# Shaping a minibinder against Imm1

The starting design is a helical minibinder of 80 residues, modelled against the Streptomyces immunity protein Imm1 (the target sequence may be one domain of it).

Target: MRTELTDAAIADGTAGTVLQVRLEDWFEVQIITGHTSQCSPRPASPHPSQWDLAASAPVGFAGPYDTLQVGLVPPLSAPEGWPQPLPAHPRQDPYDTSAAIWFGQVPAAQLRELVRAHGGENAHQYPSDEDWAQPYE

Starting design: SLERSLRKAKKRLTPEEFEDLLATLAQMTQNFNAMIAREAEESDGEGFEEYLEEQTKLFIKQLRKRIFFFVKAYEKKRAQ

Folding the sequences together gives this model.
């Protein structure tokens, strides 16, 4: 069962970039840690701004994380017991236009359980544009 | 083309699943428009049309990829 991306995100974080993880059953989960994310510990910003969340770790902290900010990409829905989704799209990767439903402070164990419940990570994380070309046009 | 991807998805999904797909794509489009609006406010206008064209091409690819994976996920779920 593949869990390499999820384990790396928990151990080393995502450095403020959204990590996309395809699951064995083709659902997608997104993971982010950084100074603008709902994660614990939260690293300090190297360049403070009015949008920064309160930090609980120094600049450059990479992990391990106790909780992470997790996005569930439709049609993936939250398992029972997950917190309420975040009310607003958190400021993060400015090119992230996904329709993920974001959850803050998701315990690492719950994230691992979600991945396990879906059979682990998919070996085919990113098909080429040609792999899903439409032969029935 | 995006239209062809949607026609294929409509054939492979139930009506309820297809409506979920459309709702997802609509939300993605809303998020894209919001991103572009923020970039337009921060731009001095120079080169913005070329930027917008490139970003729209990338976004269309993102939409087509989402359709593909959405269909794969639901078909897998139904095969259980």
């Amino acid at each position: 069962m593949r869990t390499e991306l999820t384990d790396a995100a928990i151990a080393d974080g995502t450095a403020g970039t959204v990590l996309q993880v395809r699951l064995e059953d083709w659902f997608e989960v997104q993971i982010i840690t950084g100074h603008t994310s709902q994660c614990s510990p939260r690293p300090a910003s190297p360049h403070p701004s009015q949008w920064d969340l309160a930090a609980s770790a120094p600049v450059g902290f990479a992990g391990p994380y106790d909780t992470l900010q997790v996005g569930l990409v439709p049609p993936l829905s939250a398992p029972e017991g997950w917190p309420q989704p975040l009310p607003a799209h958190p400021r993060q990767d400015p090119y992230d236009t996904s329709a993920a439903i974001w959850f803050g402070q998701v315990p690492a164990a719950q994230l691992r359980e979600l991945v396990r419940a879906h059979g682990g990570e998919n070996a085919h994380q990113y098909p080429s544009d040609e792999d899903w070309a439409q032969p029935y046009e | 083309s995006l239209e062809r991807s949607l026609r294929k998805a409509k054939k492979r999904l139930t009506p309820e699943e297809f409506e979920d797909l459309l709702a997802t794509l609509a939300q993605m489009t809303q998020n894209f428009n919001a991103m572009i609006a923020r970039e337009a406010e921060e731009s001095d206008g120079e080169g913005f049309e070329e930027y917008l064209e490139e970003q729209t091409k990338l976004f269309i690819k993102q939409l087509r990829k989402r359709i593909f994976f959405f269909v794969k996920a639901y078909e897998k779920k139904r095969a259980q």

The binder's second helix lies along the target loop from P94 to A99. Its third helix meets the same loop, passes target D129 and W132, and ends beside target W26, F27, P74 and P75. The first helix reaches target Y136. All structures and outcomes here come from prediction, and none has been measured. Mutations always refer to the binder.

## 1. K8L

K8, in the first helix, rests against target Y136. What happens when its lysine becomes leucine?

Result: The variant scores level with the starting design and is set aside. Leucine also rests against Y136, suggesting that this contact needs no positive charge.

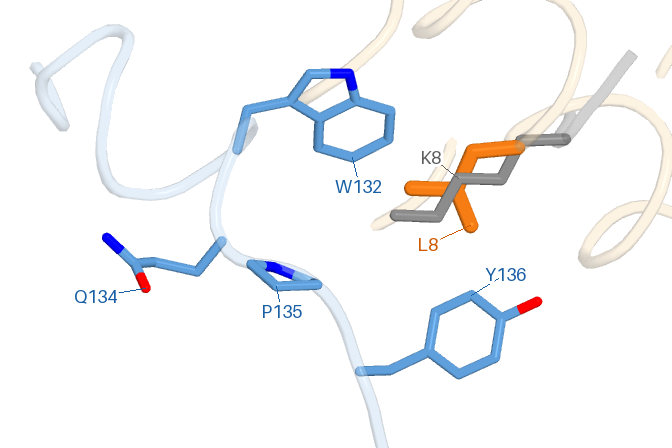
K8L near target W132, P135 and Y136, with the old side chain in gray, the new one in orange and target residues in blue. In every panel, a dashed line is a polar contact in that particular model; only those that persist from model to model count as bonds in the text.

## 2. F69H

F69, in the third helix, nestles among target R22, W26 and P127. How does histidine compare in its place?

Result: This variant is expected to be a weaker binder. The model cannot place it reliably, but a smaller, more polar ring plausibly fits less well against tryptophan and proline.

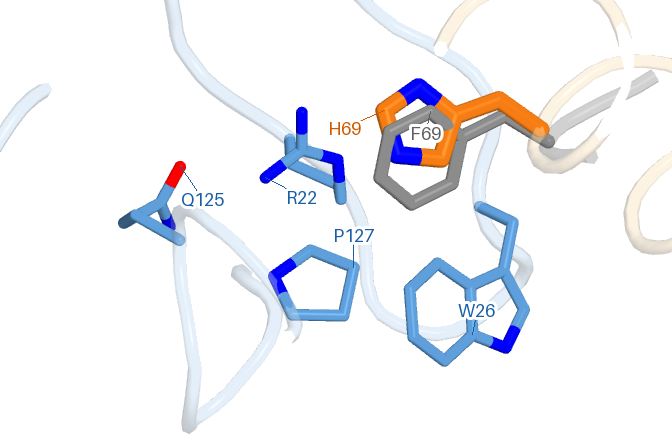
F69H among target R22, W26, Q125 and P127.

## 3. F59Y

F59, in the third helix, lies against target T97. Tyrosine adds a hydroxyl to the ring: what follows?

Result: The variant scores below the starting design, and its position on the target is uncertain. The hydroxyl may lack either room or a hydrogen-bond partner.

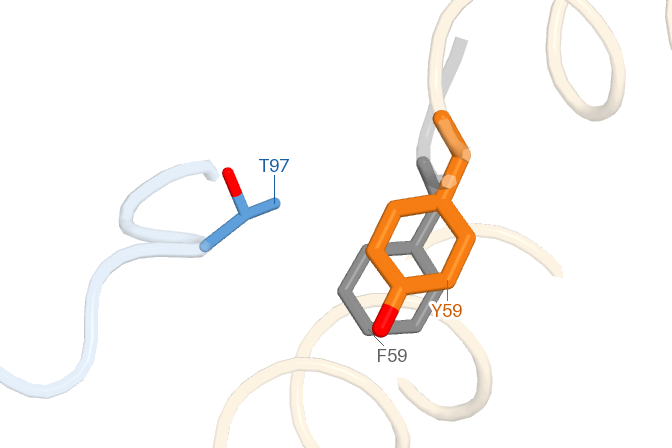
F59Y beside target T97.

## 4. R4W

R4, in the first helix, makes no lasting contact with the target. What does a tryptophan do here?

Result: Predicted binding is essentially unchanged, and the mutation is not kept. Tryptophan finds no consistent partner either, so the position probably lies outside the interface.

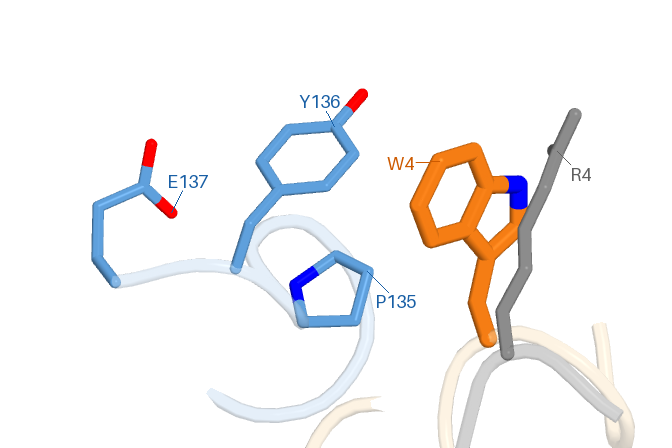
R4W with target P135, Y136 and E137.

## 5. A73E

A73, late in the third helix, touches target W26 and F27. How does glutamate fare at this spot?

Result: The mutation is computed to be strongly unfavorable. No dependable arrangement of the complex emerges. A likely reason is that a longer, charged side chain is forced against aromatic rings where a methyl group fits comfortably.

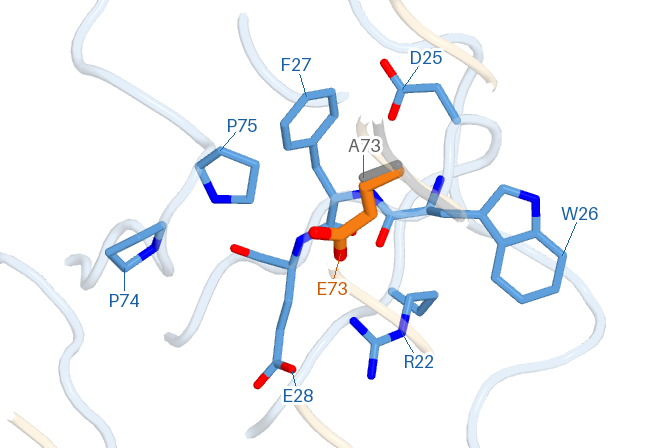
A73E overlaid on the earlier design's pose, near target W26, F27, P74 and P75.

## 6. Q27K/R66K

Q27, in the second helix, contacts target A99, while R66, in the third, contacts target V73. What if both become lysine?

Result: By the model, this variant is less likely to bind. Its placement is too uncertain for contacts to explain why, and neither mutation can be singled out.

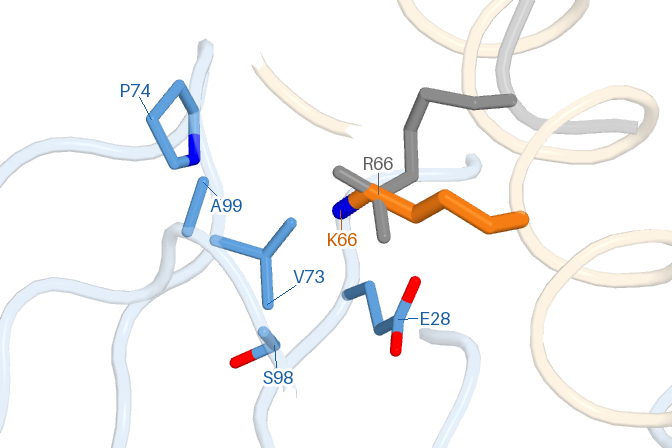
R66K near target V73, P74, S98 and A99.

## 7. Y74R

Y74, near the end of the third helix, leans on target P75. What is the effect of arginine there?

Result: The variant scores far below the starting design, with no clear binding position. Proline offers a nonpolar surface, which probably makes a poor partner for a charged group that prefers water.

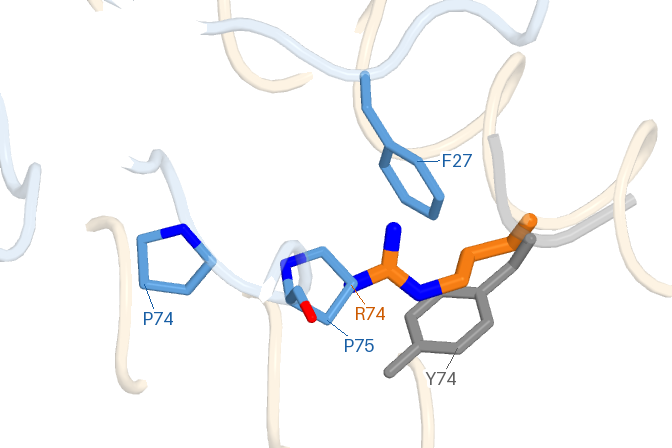
Y74R beside target F27, P74 and P75.

## 8. M35F/F69E

M35, in the second helix, lies against target P94 and Y95, and F69 meets target R22, W26 and P127. How do phenylalanine at 35 and glutamate at 69 perform together?

Result: The pair is computed to be unfavorable, and the model is unsure where the variant sits. Losing the ring at 69 is a reasonable suspect, given F69H, but M35F may also contribute.

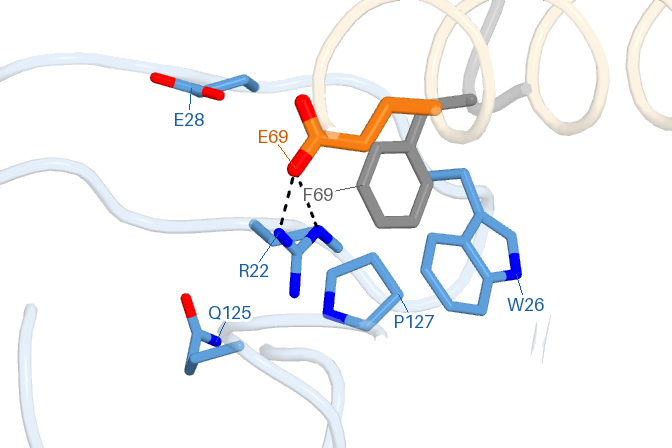
F69E among target R22, W26, E28 and P127.

## 9. R64E

R64, in the third helix, lies alongside target W132. Does reversing its charge matter?

Result: The variant is about as likely to bind as before, by the model, and is not carried forward. Glutamate only grazes W132, which suggests that the original contact contributes little.

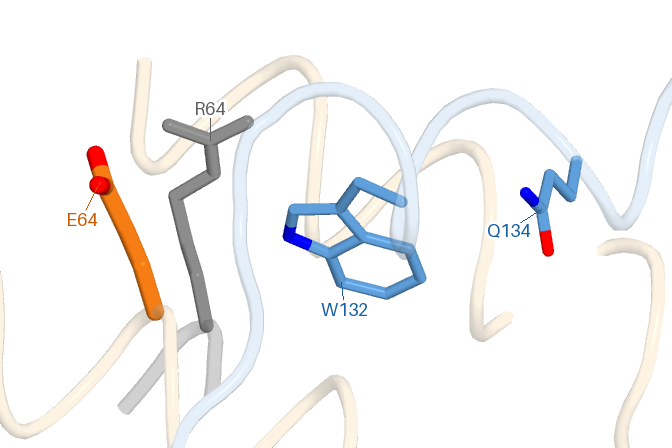
R64E near target W132 and Q134.

## 10. F70D

F70, in the third helix, covers target P74 and P75. What happens with aspartate instead?

Result: This variant is expected to be a much weaker binder, and the model finds no convincing fit. Aspartate holds its charge close to the backbone and probably offers the prolines too little nonpolar surface. It also tends to destabilize helices.

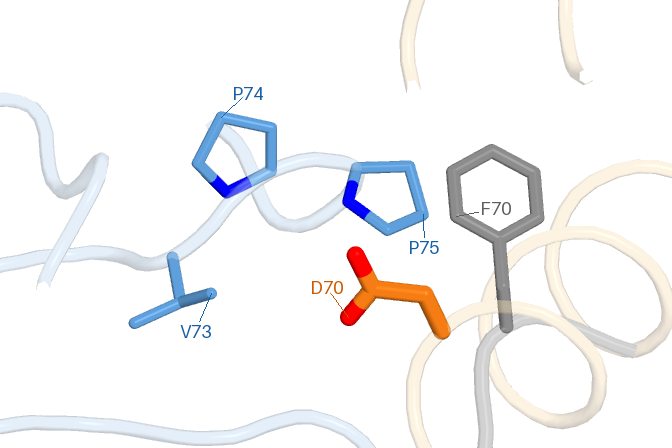
F70D beside target V73, P74 and P75.

## 11. R66T

R66 reaches target V73. How does the shorter, uncharged threonine compare?

Result: There is no appreciable change in predicted binding, so the starting design remains the best design so far. Threonine has no regular contact with the target, implying that the arginine's contact with V73 is dispensable.

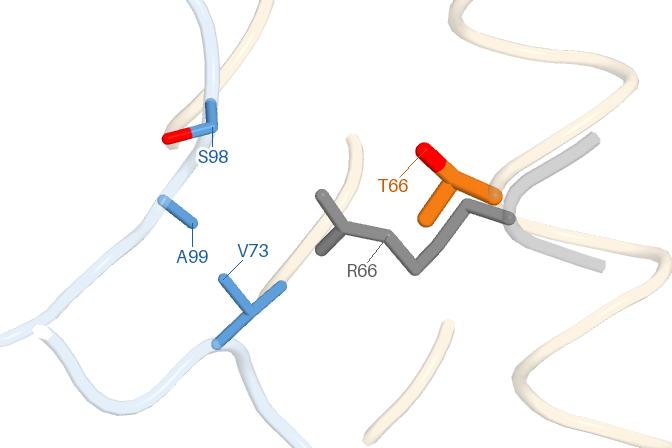
R66T with target V73, S98 and A99.

## 12. M28E/R66K

M28, in the second helix, sits against target S98, and R66 against target V73. What comes of glutamate at 28 with lysine at 66?

Result: The variant scores below the best design so far and cannot be positioned with confidence. Burying a charge against the target loop could be costly, although R66K, also present in variant 6, could be responsible instead.

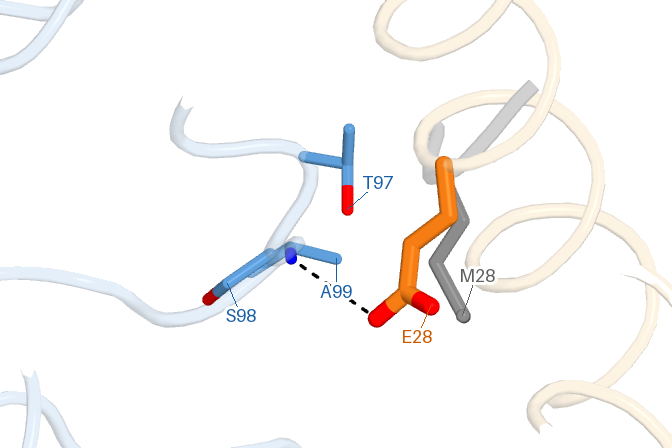
M28E beside target T97, S98 and A99.

## 13. R66Q/K77Q

R66 contacts target V73, while K77, at the end of the third helix, only brushes target F27. What if both become glutamine?

Result: The variant is expected to be a stronger binder and becomes the best design so far, with both mutations carried forward. Q66 forms a hydrogen bond to the backbone of target P74, while Q77 has no lasting contact.

Elsewhere, binder K8 moves from target Y136 to W132, and binder R64 and K65 lose their packing against W132. Binder R38 and Q62 gain packing against target P94 and T97, respectively. The new hydrogen bond is an attractive explanation, since glutamine reaches farther than threonine, but the credit belongs to the pair.

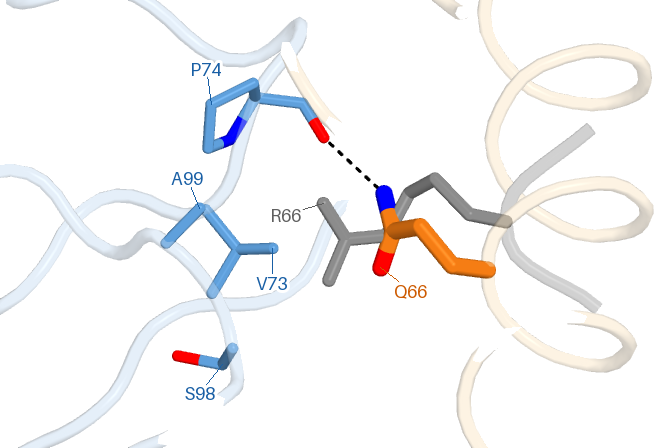
R66Q near target V73, P74, S98 and A99.

## 14. Y74L

Y74 still leans on target P75 in this design. How does leucine do in its place?

Result: The mutation is computed to be favorable and joins R66Q/K77Q in the best design so far. Leucine keeps the P75 contact, and the binder shifts on the target. Binder N31 gains packing against target T97, and binder R64 and K65 return to target W132. Binder K8 leaves W132, binder M28 leaves T97, and a salt bridge from R64 to target D129 is lost.

A compact nonpolar side chain may suit the proline, as arginine apparently does not, while letting the helices settle better than tyrosine does.

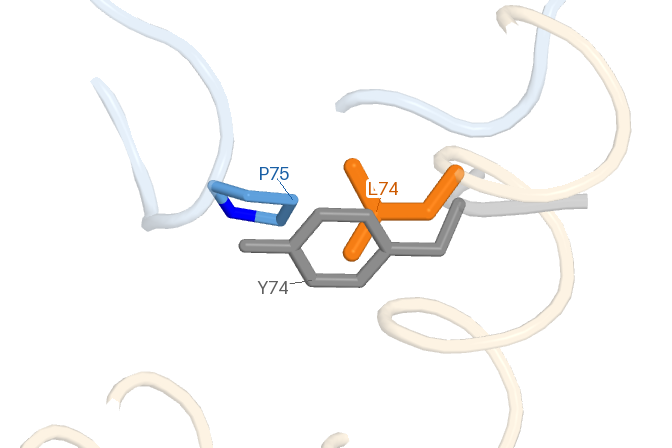
Y74L beside target P75.

## 15. Y51L/F70E

In the third helix, Y51 only skims target Y95, and F70 covers target P74 and P75. What do leucine at 51 and glutamate at 70 bring?

Result: The variant scores about the same as the best design so far and is not adopted. L51 has no consistent target contact, E70 retains P75, and binder F69 gains target W132.

Glutamate's extra methylene may let it touch the proline while keeping its charge in water, which is harder for aspartate. However, Y51L and the mutations already kept also separate this variant from F70D.

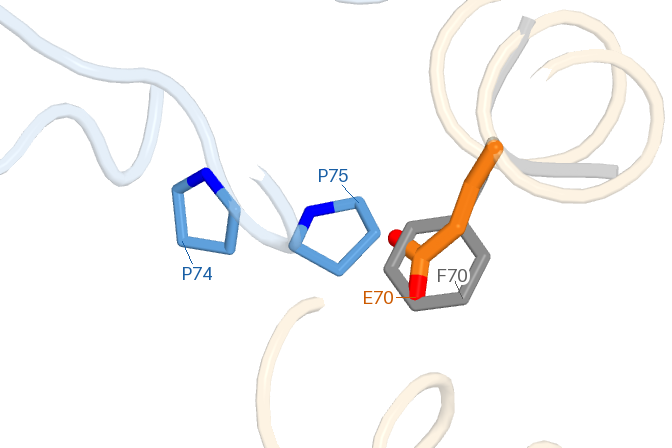
F70E beside target P74 and P75.

## 16. K61R

K61, in the third helix, now makes only glancing contact with target W132. What changes with arginine?

Result: The mutation is computed to be neutral, and lysine stays. Arginine forms a salt bridge with target D129 and lies against W132, yet these contacts bring no evident gain. Surface salt bridges often add little because water competes for both charges.

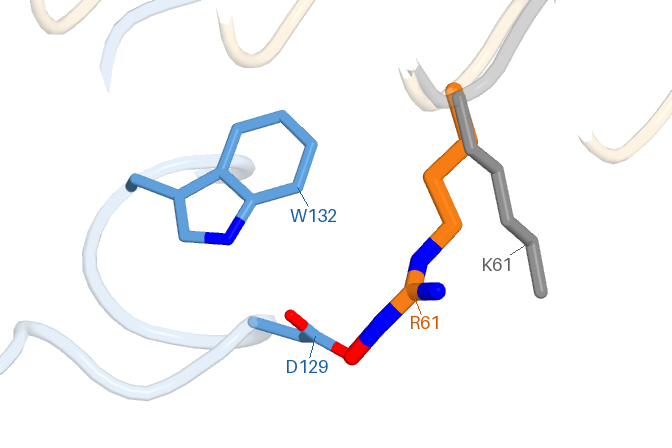
K61R near target D129 and W132.

## 17. R38L/F69N

R38, in the second helix, lightly touches target P94, and F69 remains among target R22, W26 and P127. How do leucine at 38 and asparagine at 69 fare?

Result: The model makes this variant less likely to bind than the best design so far. L38 holds no target contact, and N69 merely brushes target R22, W26 and E28, although binder F68 gains contact with W26. Loss of the phenyl ring would fit all the variants at 69, but the effect of R38L is not isolated.

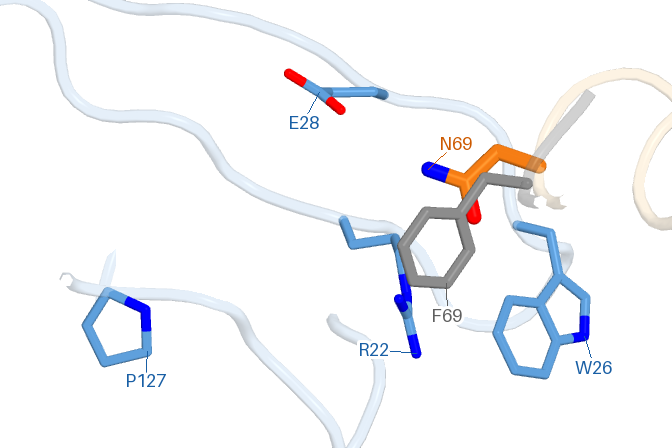
F69N among target R22, W26, E28 and P127.

## 18. R64L/I67L

In the third helix, R64 lies alongside target W132, and I67 just reaches target Y136. What happens when both become leucine?

Result: Predicted binding holds steady, and neither mutation is kept. L64 maintains the W132 contact, while L67 has no regular partner on the target. As with R64E, position 64 appears not to need its positive charge.

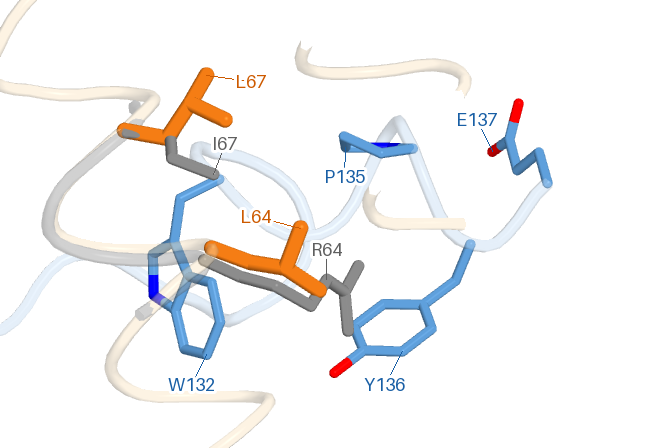
R64L/I67L near target W132, P135, Y136 and E137.

## The final design and what Imm1 asks of a binder

The best design overall carries R66Q/Y74L/K77Q. It scores far above the starting design, and its interface is predicted with confidence.

Final design: SLERSLRKAKKRLTPEEFEDLLATLAQMTQNFNAMIAREAEESDGEGFEEYLEEQTKLFIKQLRKQIFFFVKALEKQRAQ

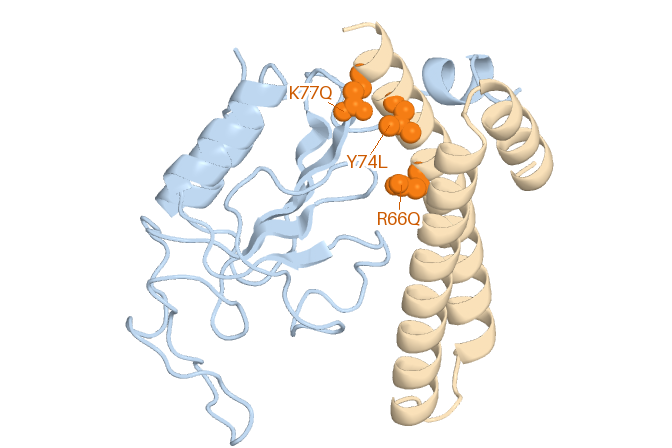
The whole final complex, with the target in pale blue, the binder in pale orange and the side chains that differ from the start as orange spheres.

The predictions favor a largely nonpolar face near the end of the binder's third helix. They prefer phenylalanine at 69 against target R22, W26 and P127, a small alanine at 73 against target W26 and F27, and leucine at 74 against target P75. Phenylalanine at 70 covers target P74 and P75, though glutamate is tolerated there in one combination. Glutamine at 66, which bonds to the target backbone, is favored together with glutamine at 77.

Along the target loop from P94 to A99, binder M28, F32, M35 and F59 supply nonpolar contacts, and binder Q62 adds a hydrogen bond. Of these, only 59 is tested alone, and phenylalanine is preferred to tyrosine. Binder positions 4, 8, 61 and 64 accept the substitutions tried without benefit.

The predictions argue against polar replacements for binder F69 and, most strongly, against glutamate at 73, arginine at 74 and aspartate at 70, each of which brings a charge to the target's aromatic and proline surface.